# Designing a minibinder for a Pseudonocardia helix-turn-helix protein

The target is a helix-turn-helix protein from Pseudonocardia, possibly a single domain of it.

Target sequence: MIPQARPRRRELGEVPAAERSALRAGFGSVLAAERAALGWTGADLAHRVDAHPSTVRRLESGHRRPTTSMVWRLARALRPRGTIRDRVAVDQRLRAAAGGLLVVSETRPNRRRERVRAELEAAARAAGGPVVGDQSERLGPLVVAELAREFGTWA

Starting binder sequence: MKLKKFAKAMHKVLKELGVDVEFDDIKGLFEELKNSEDPKDLEKLLDAIFDIGREQQPNEKIRKLFKIVKKAFKKVLKKILKKKKKGGFLEF

Predicted starting complex, target first:
Amino acid sequence: MIPQARPRRRELGEVPAAERSALRAGFGSVLAAERAALGWTGADLAHRVDAHPSTVRRLESGHRRPTTSMVWRLARALRPRGTIRDRVAVDQRLRAAAGGLLVVSETRPNRRRERVRAELEAAARAAGGPVVGDQSERLGPLVVAELAREFGTWA
Amino acid sequence: MKLKKFAKAMHKVLKELGVDVEFDDIKGLFEELKNSEDPKDLEKLLDAIFDIGREQQPNEKIRKLFKIVKKAFKKVLKKILKKKKKGGFLEF
Repeated sequence: MIPQARPRRRELGEVPAAERSALRAGFGSVLAAERAALGWTGADLAHRVDAHPSTVRRLESGHRRPTTSMVWRLARALRPRGTIRDRVAVDQRLRAAAGGLLVVSETRPNRRRERVRAELEAAARAAGGPVVGDQSERLGPLVVAELAREFGTWA
Repeated sequence: MKLKKFAKAMHKVLKELGVDVEFDDIKGLFEELKNSEDPKDLEKLLDAIFDIGREQQPNEKIRKLFKIVKKAFKKVLKKILKKKKKGGFLEF
């Protein structure tokens, strides 16, 4: 596992005063600087991530904890013409600025994702097994089969 | 043919696993592969991409799946880089 701070579970309720101060000084400061460098107001940034303007204001003031999903959306918006490398760099900078105050965006249960997971594990285990021919462009199950077929072994 | 098909498969797998990346991001990764002199830099970028998605998946089984898929993609990238160093042609 790559050593880095693990996000914590989402917490309900108001952000405690000490955490608000830390978020404002760290994550909020970096976020505000990044958007200001683009000439964007908080409302401009909120629009680009399809969020209410109060969301960005609360993130910058420390009244709302950043989530892993929101940080990635912000990173993509802050580098609209950037490469994947540019966006990942911003994401990592924002994560570092949030530190242990970063919260997990839990993905709701999704039967399709669980099905894809199961099929990827089966394909990895059976590497070199049956080939799923011309059905490779279909939904999740065929993506799993296509990956196994194209690259054969996981070892 | 080979890079484009691999990029499409990678994008599909990442999207199905809940990683919110665009195909242009994946294409950009392969463009950097064509120009990169440091394979470790590309591995770090791939690690970061998968870690973004993995950290959004608190279910341990799904997190382990990300590790397995990441390892597979790294092996393919290493094979592509090995072909490039031996004068192989990379085409997207």

Every structure and effect on binding described here is a computed prediction, and none has been measured.

## Variant 1: E16P+D20L

Q: The binder's Glu16 lies in helix 1 and Asp20 in the following loop. Their contacts are unknown because the starting design cannot be placed reliably on the target. Would E16P+D20L be preferred?

A: No, neither is predicted to bind better. Removing these two acids leaves the placement uncertain, so the starting sequence remains the working design.

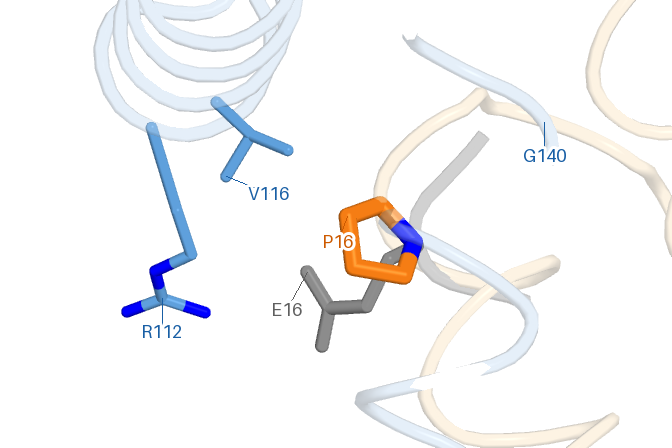
E16P near the target's Arg112, Val116 and Gly140, with the old side chain gray, the new one orange and target residues blue. In every panel, a dashed line is a polar contact in that particular model; only those that persist from model to model count as bonds in the text.

## Variant 2: F50I

Q: The binder's Phe50, in helix 3, likewise has no dependable contacts to report. What is the expected outcome of F50I?

A: Binding likely improves, and this becomes the working design. The binder now has a credible position on the target, yet Ile50 makes no consistent contact with it. The smaller side chain may act indirectly, through the packing of the binder's own helices.

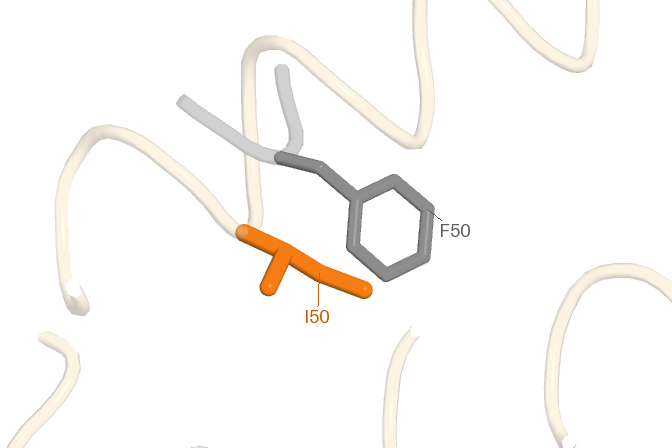
F50I, with no target residue close enough to be drawn.

## Variant 3: E55D

Q: Glu55, in the binder's helix 3, rests against the target's Pro7. Is E55D worth pursuing?

A: Yes, it is predicted to bind far better and is carried forward. Asp55 forms a salt bridge and packs with the target's Arg95, and makes a backbone hydrogen bond to Thr68. Elsewhere, the binder's Asp20 gains a salt bridge to the target's Arg76, while the binder's Glu22 stops packing on that arginine. Aspartate keeps the charge on a shorter side chain, which probably suits the distance to Arg95.

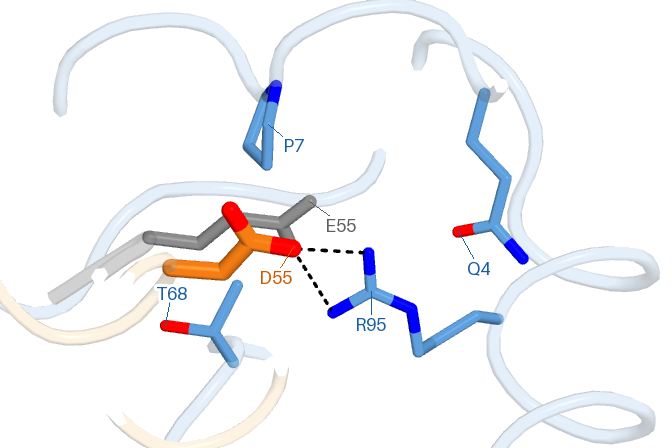
E55D with the target's Gln4, Pro7, Thr68 and Arg95.

## Variant 4: L65H

Q: The binder's Leu65, in helix 4, packs against the target's Phe151. What verdict does L65H get?

A: Unfavourable: predicted binding goes down, and Leu65 stays. The binder shifts, and His65 lies against the target's Ser136 and Leu139. The binder's Lys12 and Val13 gain contacts with the target's Glu146 and Val143 respectively, but its Ile62 leaves the target's Arg113. Polar histidine is probably a poorer match than leucine for this hydrophobic surface.

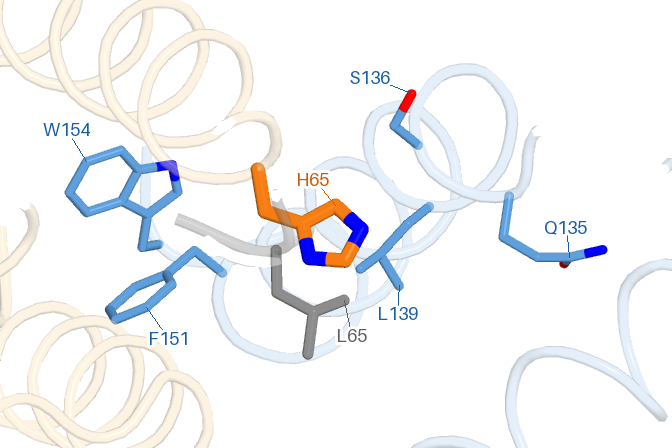
L65H with the target's Gln135, Ser136, Leu139, Phe151 and Trp154.

## Variant 5: D55G

Q: The binder's Asp55 engages the target's Arg95 and Thr68 from helix 3. Does D55G leave affinity intact?

A: No, predicted affinity drops, so Asp55 is kept. Gly55 has no lasting target contact, and the binder moves. Its Gln56 comes off the target's Thr68 and Ser69, and its Glu22 loses a salt bridge to Arg76. Glycine removes the charge and loosens helices, and either effect could undo this anchor.

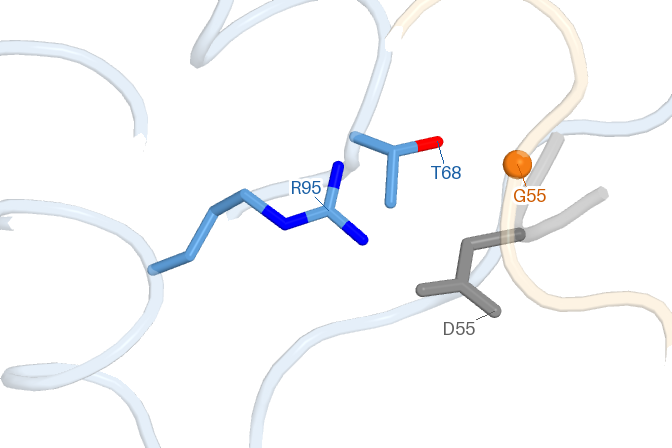
D55G with the target's Thr68 and Arg95.

## Variant 6: R54E

Q: Arg54, in the binder's helix 3, has no regular partner on the target. Would R54E be preferred over the working design?

A: No, the working design is predicted to bind far better and is retained. With Glu54, the binder can no longer be placed with confidence. The contacts do not explain why, though the charge reversal might disturb the binder's own helix.

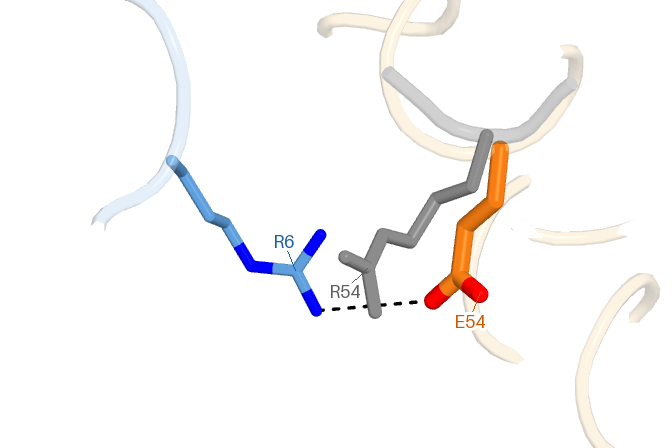
R54E with the target's Arg6.

## Variant 7: L42F+F73H

Q: The binder's Leu42, in helix 3, grazes the target's Arg85, and its Phe73, in helix 4, packs on the target's Val143. What outcome is expected from L42F+F73H?

A: Binding is likely to be severely impaired, and both changes are dropped. No reliable binding arrangement emerges. Phe42 may crowd its surroundings, or His73 may be too polar for a hydrophobic contact, but the pair does not separate these possibilities.

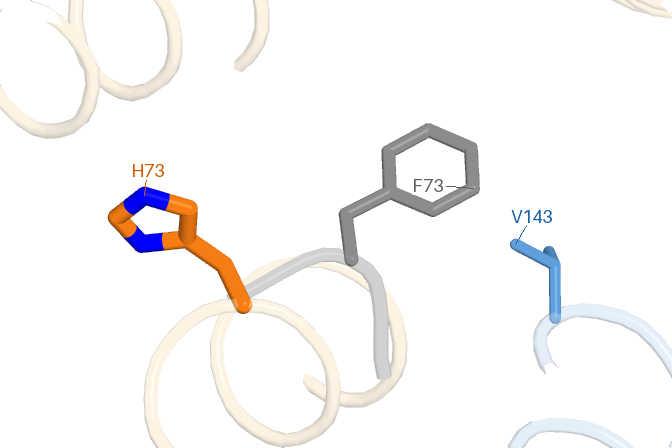
F73H near the target's Val143, with the variant laid onto the earlier design's pose.

## Variant 8: R63F

Q: The binder's Arg63, in helix 4, lies against the target's Arg6, bringing like charges together. Is R63F worth pursuing?

A: No, it is predicted to bind far worse, so Arg63 remains. Phe63 finds no stable partner and the binder is repositioned. Its Asp55 and Gln56 lose their hold on the target's Thr68, and its Pro58 leaves the target's Val104. Removing an apparent repulsion is no guarantee of a gain, and the local contacts leave the cause of the shift unclear.

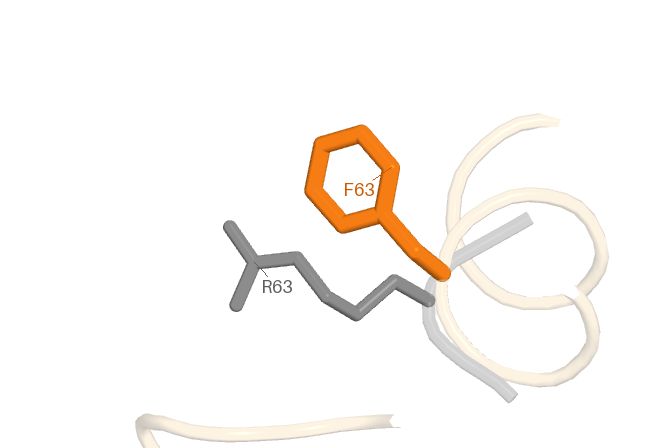
R63F, with the old binder laid onto the new pose and no target residue near enough to be drawn.

## Variant 9: G18A

Q: Gly18, in the loop after the binder's helix 1, just brushes the target's Arg113. What is the verdict on G18A?

A: Neutral: predicted binding is flat, and the working design keeps Gly18. Ala18 packs on Arg113, and a shift brings the binder's Lys5 against the target's Glu150. The methyl group seems to fit without adding a net benefit.

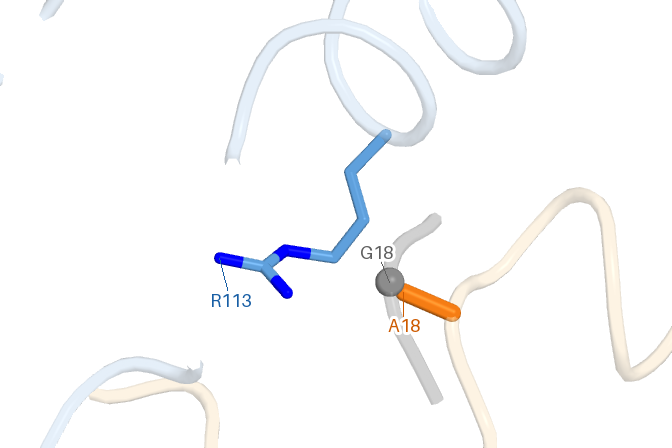
G18A with the target's Arg113.

## Variant 10: I80R

Q: Ile80, in the binder's helix 4, makes no persistent contact with the target. Does affinity survive I80R unchanged?

A: No, predicted affinity falls sharply, and the change is discarded. Arg80 also lacks a steady partner, but the binder moves. Its Lys12 gains a salt bridge to the target's Glu119 and its Val13 reaches Leu120, while the binder's Asp20 loses the target's Arg76 and its Asp55 and Gln56 lose Thr68. A charge in place of isoleucine may upset the helix packing that positions these distant contacts.

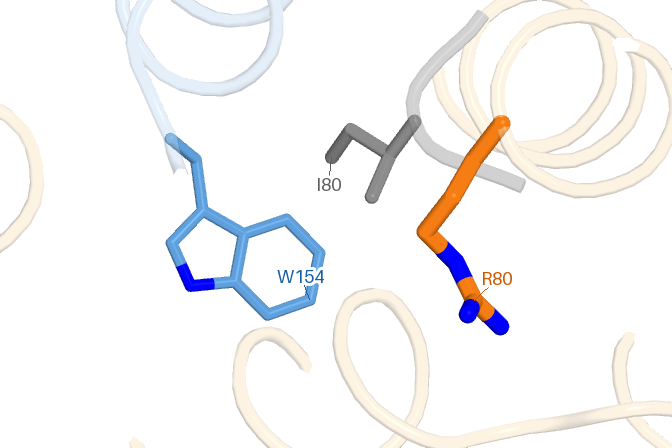
I80R near the target's Trp154, with the old binder laid onto the new pose.

## Variant 11: D41N+I52G+A72V+K79R

Q: In the binder's helix 3, Asp41 forms a salt bridge with the target's Arg85, and Ile52 packs on Trp72 and Asp91. In helix 4, Ala72 packs on the target's Glu146 and Leu147, and Lys79 pairs with Glu146. Would D41N+I52G+A72V+K79R be preferred?

A: No, the working design is expected to bind far better and stays. Asn41 and Arg79 hold no steady contacts, Gly52 only skims the target's Thr68, Ser69 and Trp72, and Val72 lies on Val143. The shifted binder gains some packing elsewhere, but its Asp20 and Asp55 lose their backbone hydrogen bonds. Lost salt bridges and the missing bulk of Ile52 are plausible causes, although no single change can be blamed.

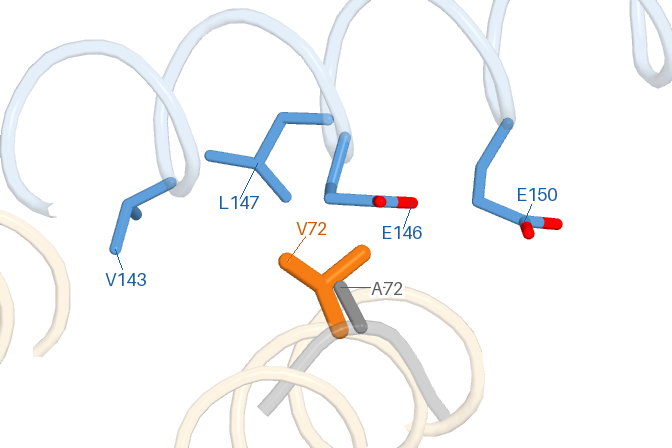
A72V with the target's Val143, Glu146, Leu147 and Glu150.

## Variant 12: F6P+V21I+D25E+A72V

Q: The binder's Phe6, in helix 1, grazes the target's Val143, and its loop residue Val21 packs on the target's Trp72. Asp25, in helix 2, rests on the target's Ile84 and pairs with Arg87, while the binder's Ala72 lies on Glu146 and Leu147. What should be expected of F6P+V21I+D25E+A72V?

A: Binding likely improves, making this the working design. Pro6 has no regular contact, and Ile21 lightly touches the target's Ile84. Glu25 keeps that isoleucine and bridges both Arg76 and Arg87, although the binder's Glu22 gives up its bridge to Arg76. Val72 packs on the target's Leu147 and Phe151.

Glutamate's longer reach and valine's added hydrophobic surface may both help, but neither is isolated. A72V also appears in variant 11, so its value cannot be read from either group alone.

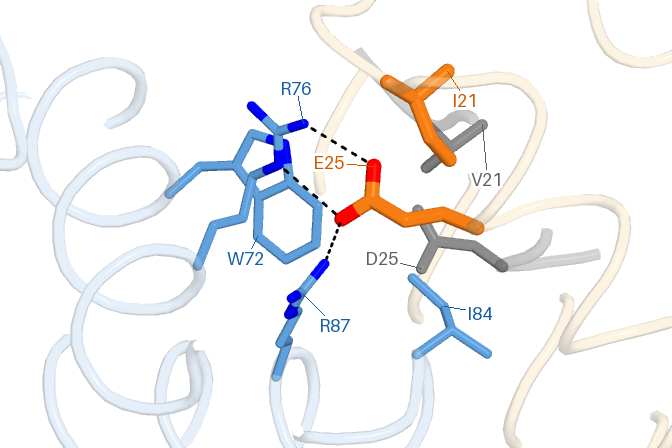
D25E and V21I with the target's Trp72, Arg76, Ile84 and Arg87.

## Variant 13: L17F

Q: Leu17, in the binder's helix 1, makes glancing contact with the target's Arg113 and Val116. Is L17F worth pursuing?

A: No, predicted binding is much weaker, and Leu17 is retained. Phe17 packs on Arg113 and the binder's Val19 reaches the target's Trp72, but the binder is displaced. Its Asp20 loses a backbone hydrogen bond to Trp72, and its Glu25 and Asp41 lose salt bridges to Arg76 and Arg85 respectively. The rigid ring probably cannot fit without moving the rest of the interface.

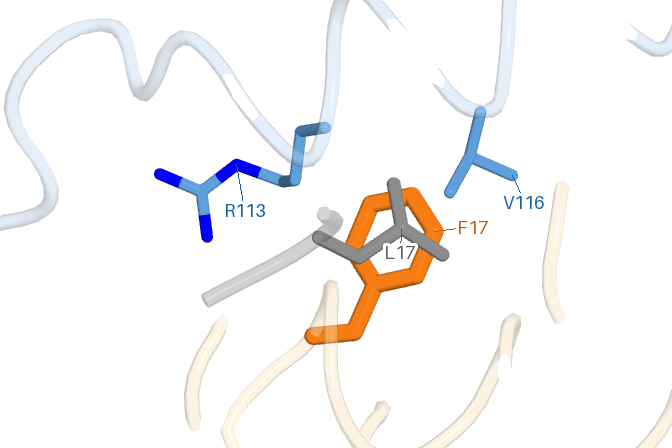
L17F with the target's Arg113 and Val116.

## Variant 14: K15V+E16L

Q: In the binder's helix 1, Lys15 has no consistent target contact, while Glu16 packs on the target's Arg112 and Val116 and forms a salt bridge with Arg112. What verdict does K15V+E16L earn?

A: Favourable: predicted binding goes up, and both changes are carried forward. Val15 packs on the target's Arg112, Arg113 and Val116. Leu16 makes a backbone hydrogen bond to Arg113 and nestles against Arg117, Leu139, Leu142 and Val143.

As the binder shifts, its Met1 and Pro6 reach the target's Trp154, with Pro6 also meeting Phe151. The binder's Arg63 and Leu65 leave the target's Arg6 and Leu120 respectively. Burying hydrophobic surface probably outweighs the lost salt bridge, though the credit belongs to the pair.

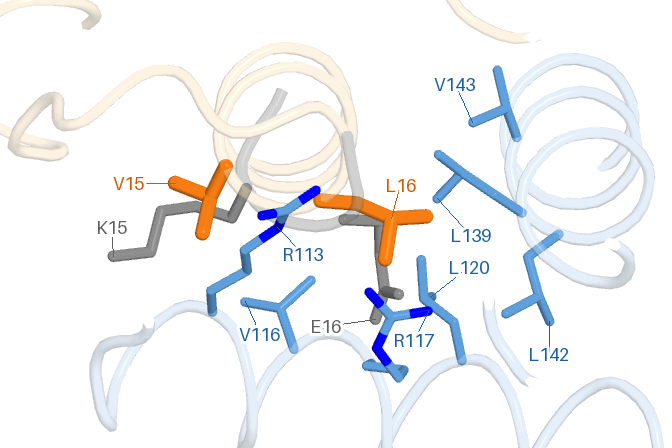
E16L and K15V with the target's Arg113, Val116, Arg117, Leu120, Leu139, Leu142 and Val143, with the old binder laid onto the new pose.

## Variant 15: V19Y

Q: The binder's loop residue Val19 has no lasting contact with the target. Does V19Y leave affinity intact?

A: Yes, predicted affinity is about the same, and the working design keeps Val19. Tyr19 and the binder's Gln56 pack on the target's Trp72, and its Glu22 regains a salt bridge to Arg76. However, the binder's Val13, Leu16 and Ile21 lose packing on the target's Leu147, Val143 and Ile84 respectively. The gains and losses appear to cancel.

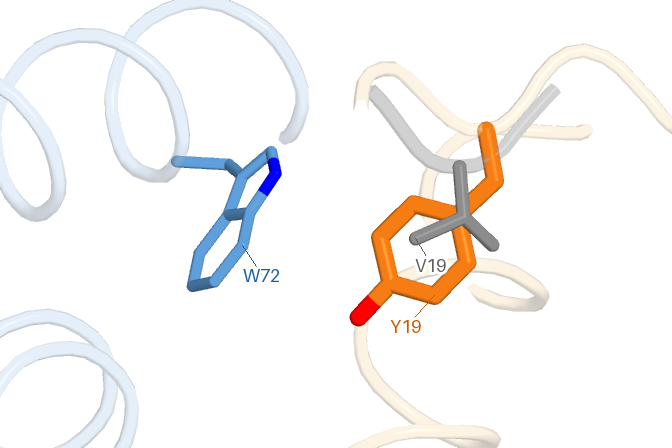
V19Y with the target's Trp72.

## What this target wants from a binder

The best design is variant 14, carrying F6P+K15V+E16L+V21I+D25E+F50I+E55D+A72V. It is predicted to bind far better than the start, with a confidently modelled interface.

Final sequence: MKLKKPAKAMHKVLVLLGVDIEFDEIKGLFEELKNSEDPKDLEKLLDAIIDIGRDQQPNEKIRKLFKIVKKVFKKVLKKILKKKKKGGFLEF

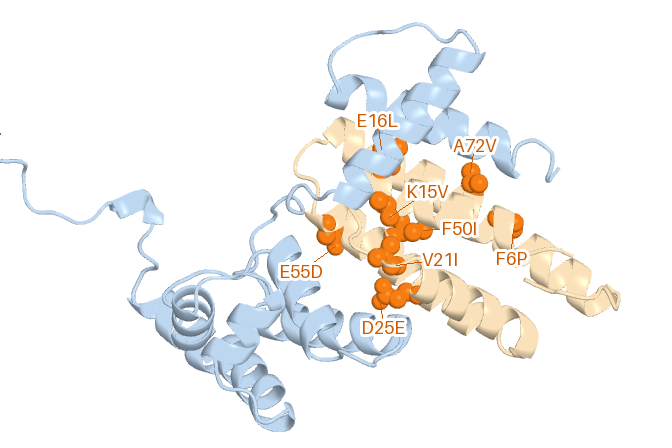
The final complex, with the target pale blue, the binder pale orange and side chains that differ from the start as orange spheres.

The predictions favor acids facing the target's arginines. The clearest case is the binder's Asp55 at Arg95, which outperforms both glutamate and glycine. In the final model, the binder's Asp20 pairs with Arg76 and Arg112, Glu22 with Arg112, Glu25 with Arg76 and Arg87, and Glu32 and Asp41 with Arg85. The binder's Lys12 supplies the opposite charge to the target's Glu119.

They also favor hydrophobic side chains along the target's stretch from Leu139 to Trp154. The binder's Leu16, Leu17, Ile62 and Leu65 gather around Leu139, while its Val13, Val72 and Phe73 cover Leu147. Its Pro6, Val76 and Ile80 meet Trp154. Along helix 3, the binder's Leu45, Ile49 and Ile52 line the target surface formed by Trp72, Ile84 and Val88. Many of these roles rest on modelled contacts rather than on individual changes.

The predictions argue against histidine at binder position 65, glycine at 55 and phenylalanine at 17. They also favor keeping Ile50, Arg54, Arg63 and Ile80, which matter even with little or no favorable target contact when tested. Extra packing alone, as with Ala18 or Tyr19, brings no predicted gain, so judge each change by what happens across the whole interface.